Student: What is the target, and where does the binder sit on it?

Tutor: It is a RidA family protein from Pseudomonadota, possibly a single domain. The site is mostly helical, with hydrophobic patches, several acidic side chains and a neighboring loop.

Student: The target sequence is: MLEAVRSVADYHTLDEAEVLIGYMDGAAGLTGARNMTRSYWHGWRNGAVDAGFVDPDEAQLELEIDFATLAEL

The starting minibinder, 75 residues long, is: SYHNLSEEERKEMREKAKEILKIMMERAKEILREEGIDPSKVNVVDRVLGVGENSLLPRLLKEPEIAKMVKEILN

Modelled complex:
């Protein structure tokens, strides 16, 4: 399932290793796979945004706000 | 690429990614201390893999030792 990650609680359900692997592929501009896990896809999107290939979507913007709020606490 | 790998190759790559993450977390703790942030008072994983300006991953990937490991292991 490729539902977007929108909260820190959702993010904590992900496989960190797959997030990193996805991030590296996204930052390199590689296309994603049809059978990607949610963890890989989340990382891929984040890497592609950081590398400037795509703009952040609404889910990533919501997640960024959630991370920033927790950092203040 | 990852999605073209066999199940066994993907498992091996995930194990190697865990090793890289372990090293990244230790380096991230050093960076936080240099910036005056007590690593025991924050979620270090969130600071590395989180989304946004506070994410350390892009910065960590520019460090030569980490960049070398990523290239050798995840390429």
């Amino acid at each position: 399932m490729l539902e977007a990650v929108r909260s820190v609680a959702d993010y904590h359900t992900l496989d960190e290793a797959e997030v990193l692997i996805g991030y590296m592929d996204g930052a390199a501009g590689l296309t994603g796979a049809r059978n990607m896990t949610r963890s890989y896809w989340h990382g891929w999107r984040n890497g592609a945004v950081d590398a400037g290939f795509v703009d952040p979507d609404e889910a990533q913007l919501e997640l960024e706000i959630d991370f920033a709020t927790l950092a203040e606490l | 690429s990852y999605h073209n790998l066999s199940e066994e190759e993907r498992k091996e790559m995930r194990e190697k990614a865990k090793e890289i993450l372990k090293i990244m977390m230790e380096r991230a703790k050093e960076i936080l201390r240099e910036e005056g942030i007590d690593p025991s008072k924050v979620n270090v994983v969130d600071r590395v893999l989180g989304v946004g300006e506070n994410s350390l991953l892009p910065r960590l990937l520019k460090e030569p030792e980490i960049a070398k490991m990523v290239k050798e292991i995840l390429n």

How is each edit judged?

Tutor: Against the baseline, the best design so far. Every structure and outcome here comes from computational prediction, and none from measurement.

Student: The first step edits the binder with M13S/L49N. What happens?

Tutor: The prediction hardly moves, so neither edit stays. In helix 1, S13 nearly lets go of target I21. In helix 2, N49 gives up packing on target E16 but hydrogen bonds to target Y11, which may compensate.

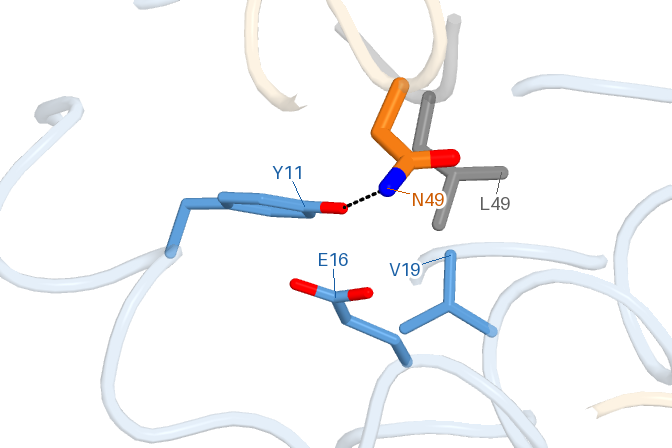
L49N near target Y11, E16 and V19, with the old side chain gray, the new one orange and target residues blue. Each close-up shows one of several predicted models, with close polar atoms joined by dashes; only those that persist from model to model count as bonds in the text.

Student: What about L57Q?

Tutor: No real change. In helix 3, leucine rests on target L20 and Y23, while glutamine keeps only Y23. Binder L49 picks up target L20, perhaps covering the gap.

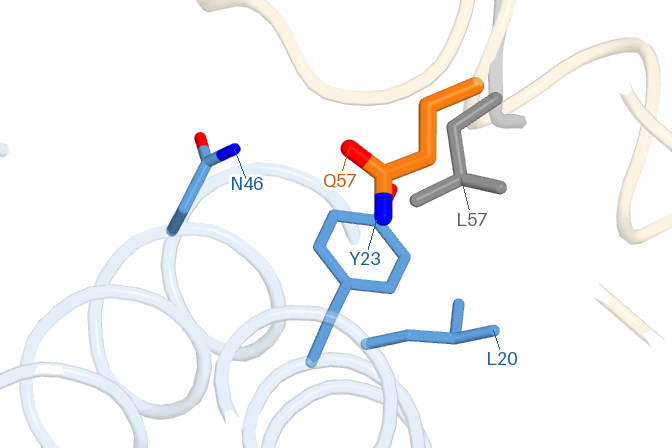
L57Q beside target L20, Y23 and N46.

Student: And M13F/G50I?

Tutor: It comes out level. Unlike glycine, loop residue I50 packs against target V8, Y11, L63 and F67. However, binder V51 loses those last two, and F13 only grazes target I21, so the effects may cancel.

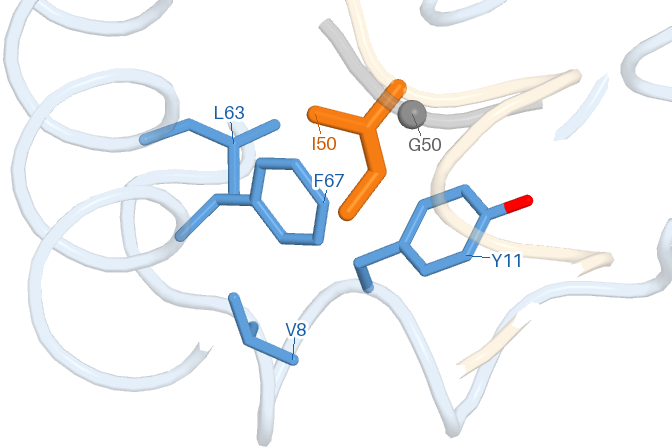
G50I among target V8, Y11, L63 and F67.

Student: What does Y2A/E19K do?

Tutor: It brings a predicted gain and becomes the baseline. Removing the tyrosine ends its packing on target I21 and Y40, and the binder's N-terminal loop settles differently: N4 leans on target N35, and L5 makes a backbone hydrogen bond to it. K19, like the glutamate it replaces, has no lasting target contact. The loop rearrangement is a plausible cause, though neither edit is tested alone.

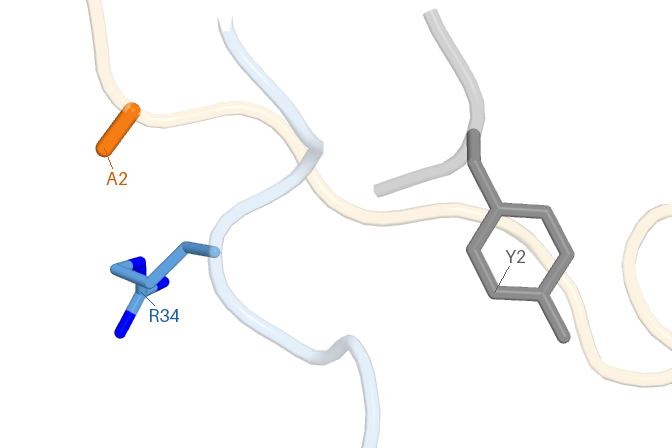
Y2A near target R34, with the old binder laid onto the new pose.

Student: How does A17G/E53H fare?

Tutor: A predicted gain, and both edits join the baseline. Binder A17 packs on target A17 and I21, whereas glycine only skims them. Along the same helix, M13 now reaches target M36, and R14 forms a salt bridge with target E18. Loop position 53 brushes target E64 either way. Losing the methyl may let helix 1 seat better, but H53 could also contribute.

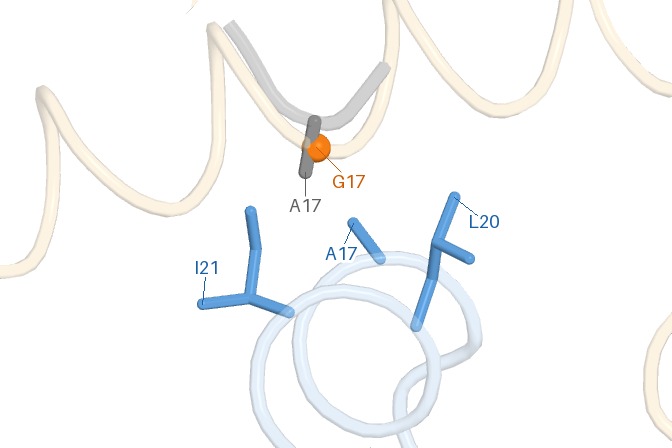
A17G facing target A17, L20 and I21.

Student: What comes of V45M/N54L?

Tutor: Neither gain nor loss. Binder position 45 still lies against target E16, and position 54 against target A71, so the new side chains find no new partners.

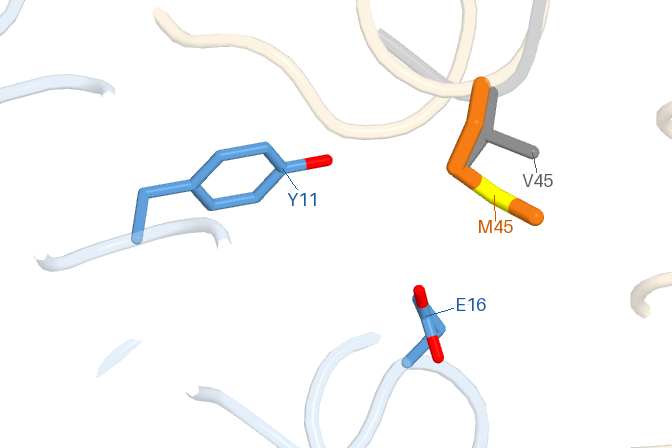
V45M beside target Y11 and E16.

Student: And L49Q?

Tutor: Essentially a tie. Leucine contacts target Y11, E16 and L20. Glutamine packs on target V19 and L20 and hydrogen bonds to the backbone of target E16. Satisfying its amide may offset the cost of putting a polar group there.

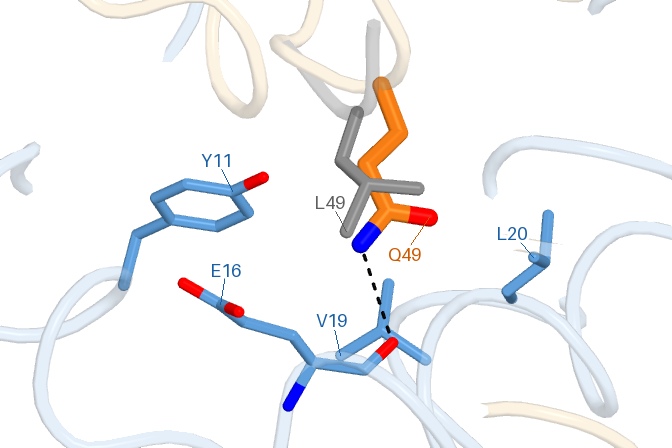
L49Q among target Y11, E16, V19 and L20.

Student: What about N54L alone?

Tutor: The prediction holds steady. Asparagine rests on target A71 and leucine scarcely reaches it, suggesting that this contact matters little.

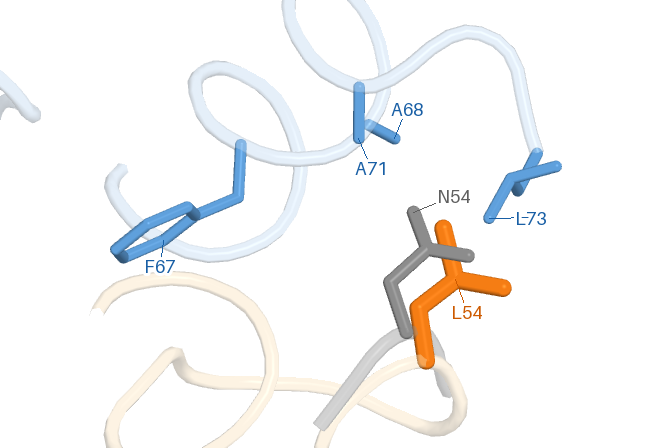
N54L near target F67, A68, A71 and L73.

Student: How does G17A/L49M turn out?

Tutor: As a predicted loss, so the baseline stands. M49 trades target E16 for V19. The restored alanine regains target A17 and I21, but binder M13 loses target M36, and R14 loses target E18. That fits the methyl unseating helix 1, although M49 may share the blame.

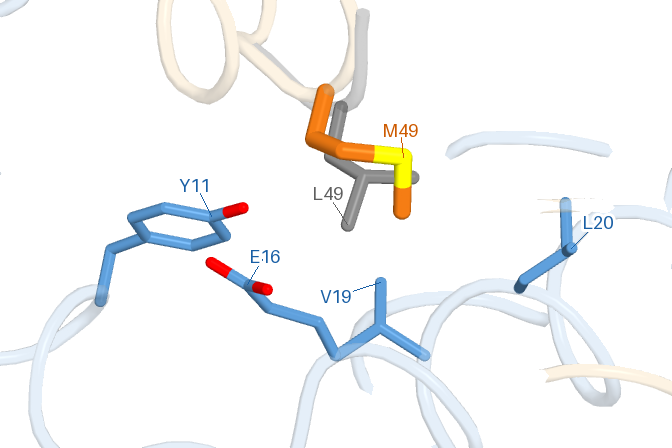
L49M among target Y11, E16, V19 and L20.

Student: Does N54I change anything?

Tutor: Not appreciably. Isoleucine keeps target A71 and adds F67, while binder D46 stops packing on target H12. Extra hydrophobic contact at this loop position seems to earn little.

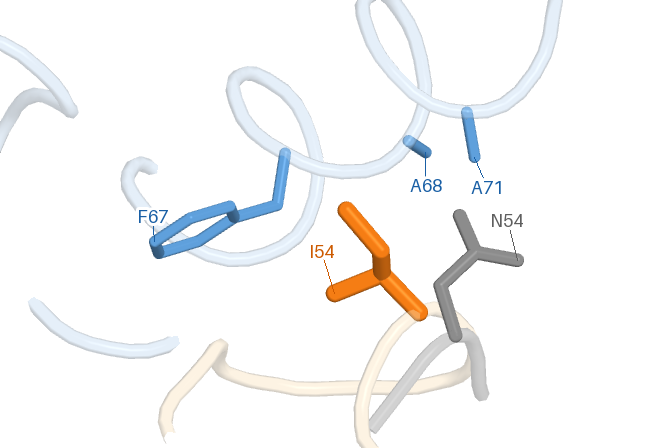
N54I beside target F67, A68 and A71.

Student: What happens with V51W/G52R?

Tutor: It finishes about even. Tryptophan keeps valine's partners, target L63, E64 and F67, adds target N46, V49 and Q60, and hydrogen bonds to the Q60 backbone. R52 lies against target E64, which glycine only grazes. The contacts don't explain why this larger footprint brings no gain.

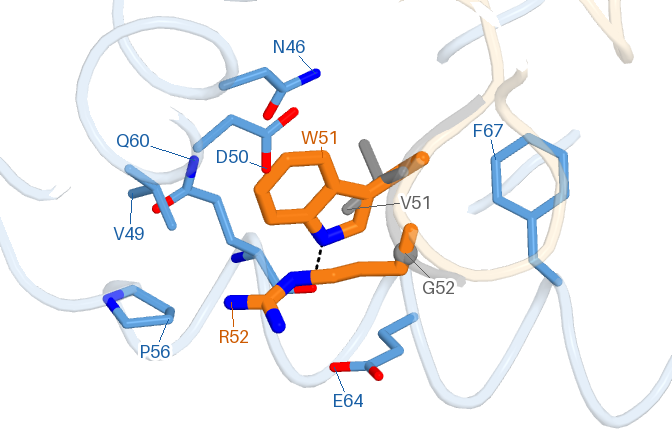
V51W/G52R with target N46, V49, D50, P56, Q60, E64 and F67.

Student: And H53F/L57M?

Tutor: Little difference. F53 stays at the fringe near target E64, as histidine does. M57 holds the same target L20 and Y23 as leucine, as one might expect from a similar hydrophobic side chain.

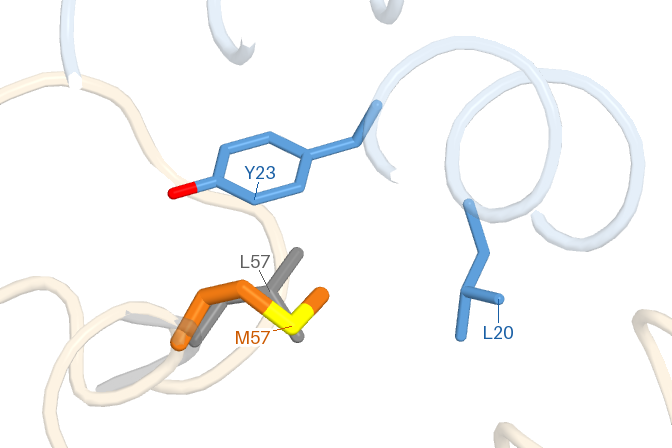
L57M against target L20 and Y23.

Student: What does R14Q do?

Tutor: It leaves the prediction much the same. Arginine's salt bridges to target D15 and E18 give way to a hydrogen bond with E18, and packing there persists. A neutral polar partner apparently suffices for this acidic patch.

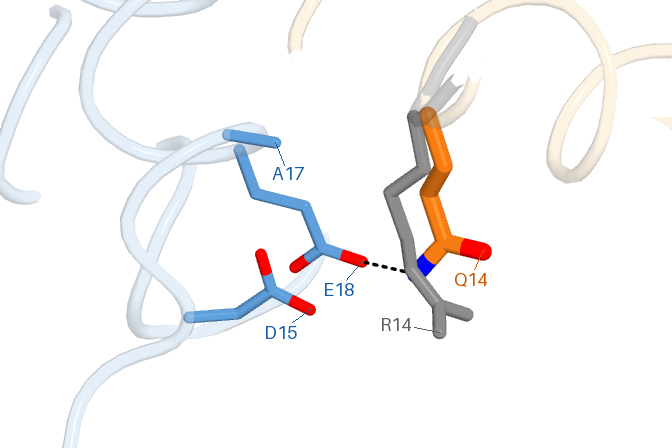
R14Q near target D15, A17 and E18.

Student: How about G17A/V51G?

Tutor: That step is a predicted loss. Glycine gives up valine's packing on target L63, E64 and F67. Alanine again meets target A17 and I21, while binder N4 and L5 lose target N35, and M13 loses target M36. Either edit could be responsible, though G17A now features in two losses.

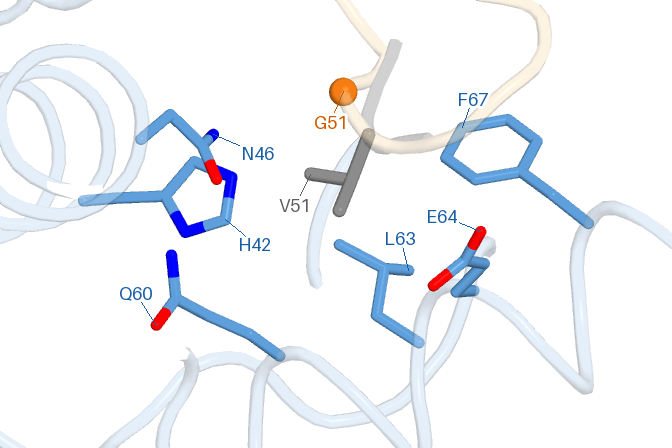
V51G with target H42, N46, Q60, L63, E64 and F67.

Student: And L5P/R14L?

Tutor: A loss is predicted. Proline, which has no backbone NH, rests on target R34 in place of leucine's hydrogen bond to target N35 and packing on M36. Binder N4 and M13 also leave that target loop. L14 touches target A17 and E18 but offers the acids no polar partner. Both edits plausibly hurt, and this step cannot separate them.

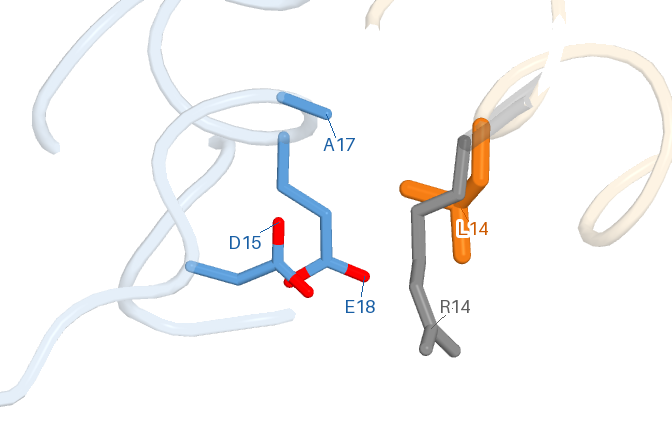
R14L near target D15, A17 and E18.

Student: What follows from D46N?

Tutor: No clear shift. Aspartate, in helix 2, hydrogen bonds to target H12 and packs on it and target F67. Asparagine keeps only F67, so the hydrogen bond looks dispensable.

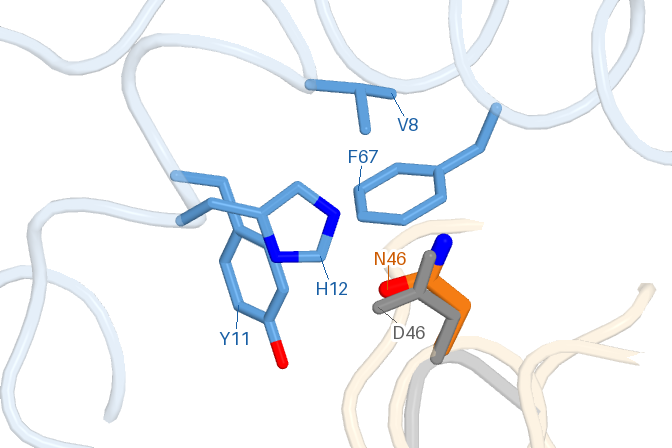
D46N among target V8, Y11, H12 and F67.

Student: And V45A?

Tutor: This gives a predicted gain, and the edit is kept. Valine packs on target E16, while alanine just brushes target Y11 and E16, and binder N54 leaves target A71. Alanine generally suits a helix better than branched valine, but so does methionine, which brings no gain alongside N54L. The contacts leave the cause unclear.

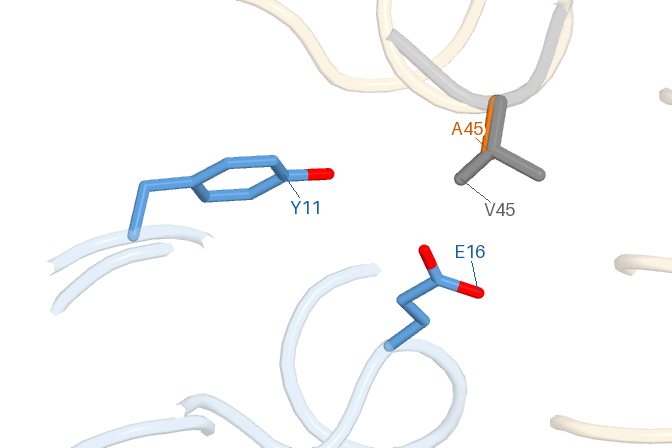
V45A beside target Y11 and E16.

Student: Which design is best overall?

Tutor: The one carrying Y2A/A17G/E19K/V45A/E53H, a large predicted gain over the start, with a confidently modelled interface. Its sequence is: SAHNLSEEERKEMREKGKKILKIMMERAKEILREEGIDPSKVNVADRVLGVGHNSLLPRLLKEPEIAKMVKEILN

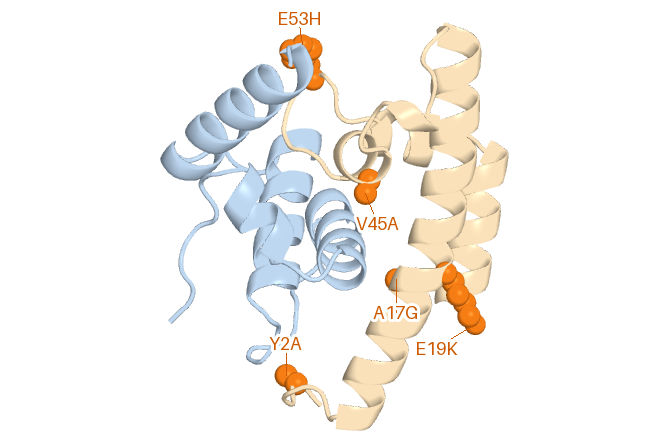
The whole final complex, with the target pale blue, the binder pale orange and side chains that differ from the start as orange spheres.

Student: So what does this target want from a binder?

Tutor: The predictions favor a hydrophobic center, with binder I20, L21, L49, L57, P58 and L61 covering target L20, Y23 and M24, and binder V51 against target L63 and F67. Of these, position 49 tolerates an amide that finds a hydrogen bond, and 57 accepts methionine or glutamine.

They also favor a hold on the target's N35 and M36 loop through binder N4, L5, R10 and M13. The contact between binder M13 and target M36 disappears in every predicted loss. Binder position 14 is best kept charged or polar, as arginine or glutamine, opposite target D15 and E18.

Small residues are favored at binder 45 and, judging from paired edits, at 2 and 17. The edits to be wary of, each seen only in combination, are restoring alanine at 17, proline at 5, leucine at 14 and glycine at 51. Added bulk across binder positions 50 to 54 brings no predicted gain, even where it makes more contacts.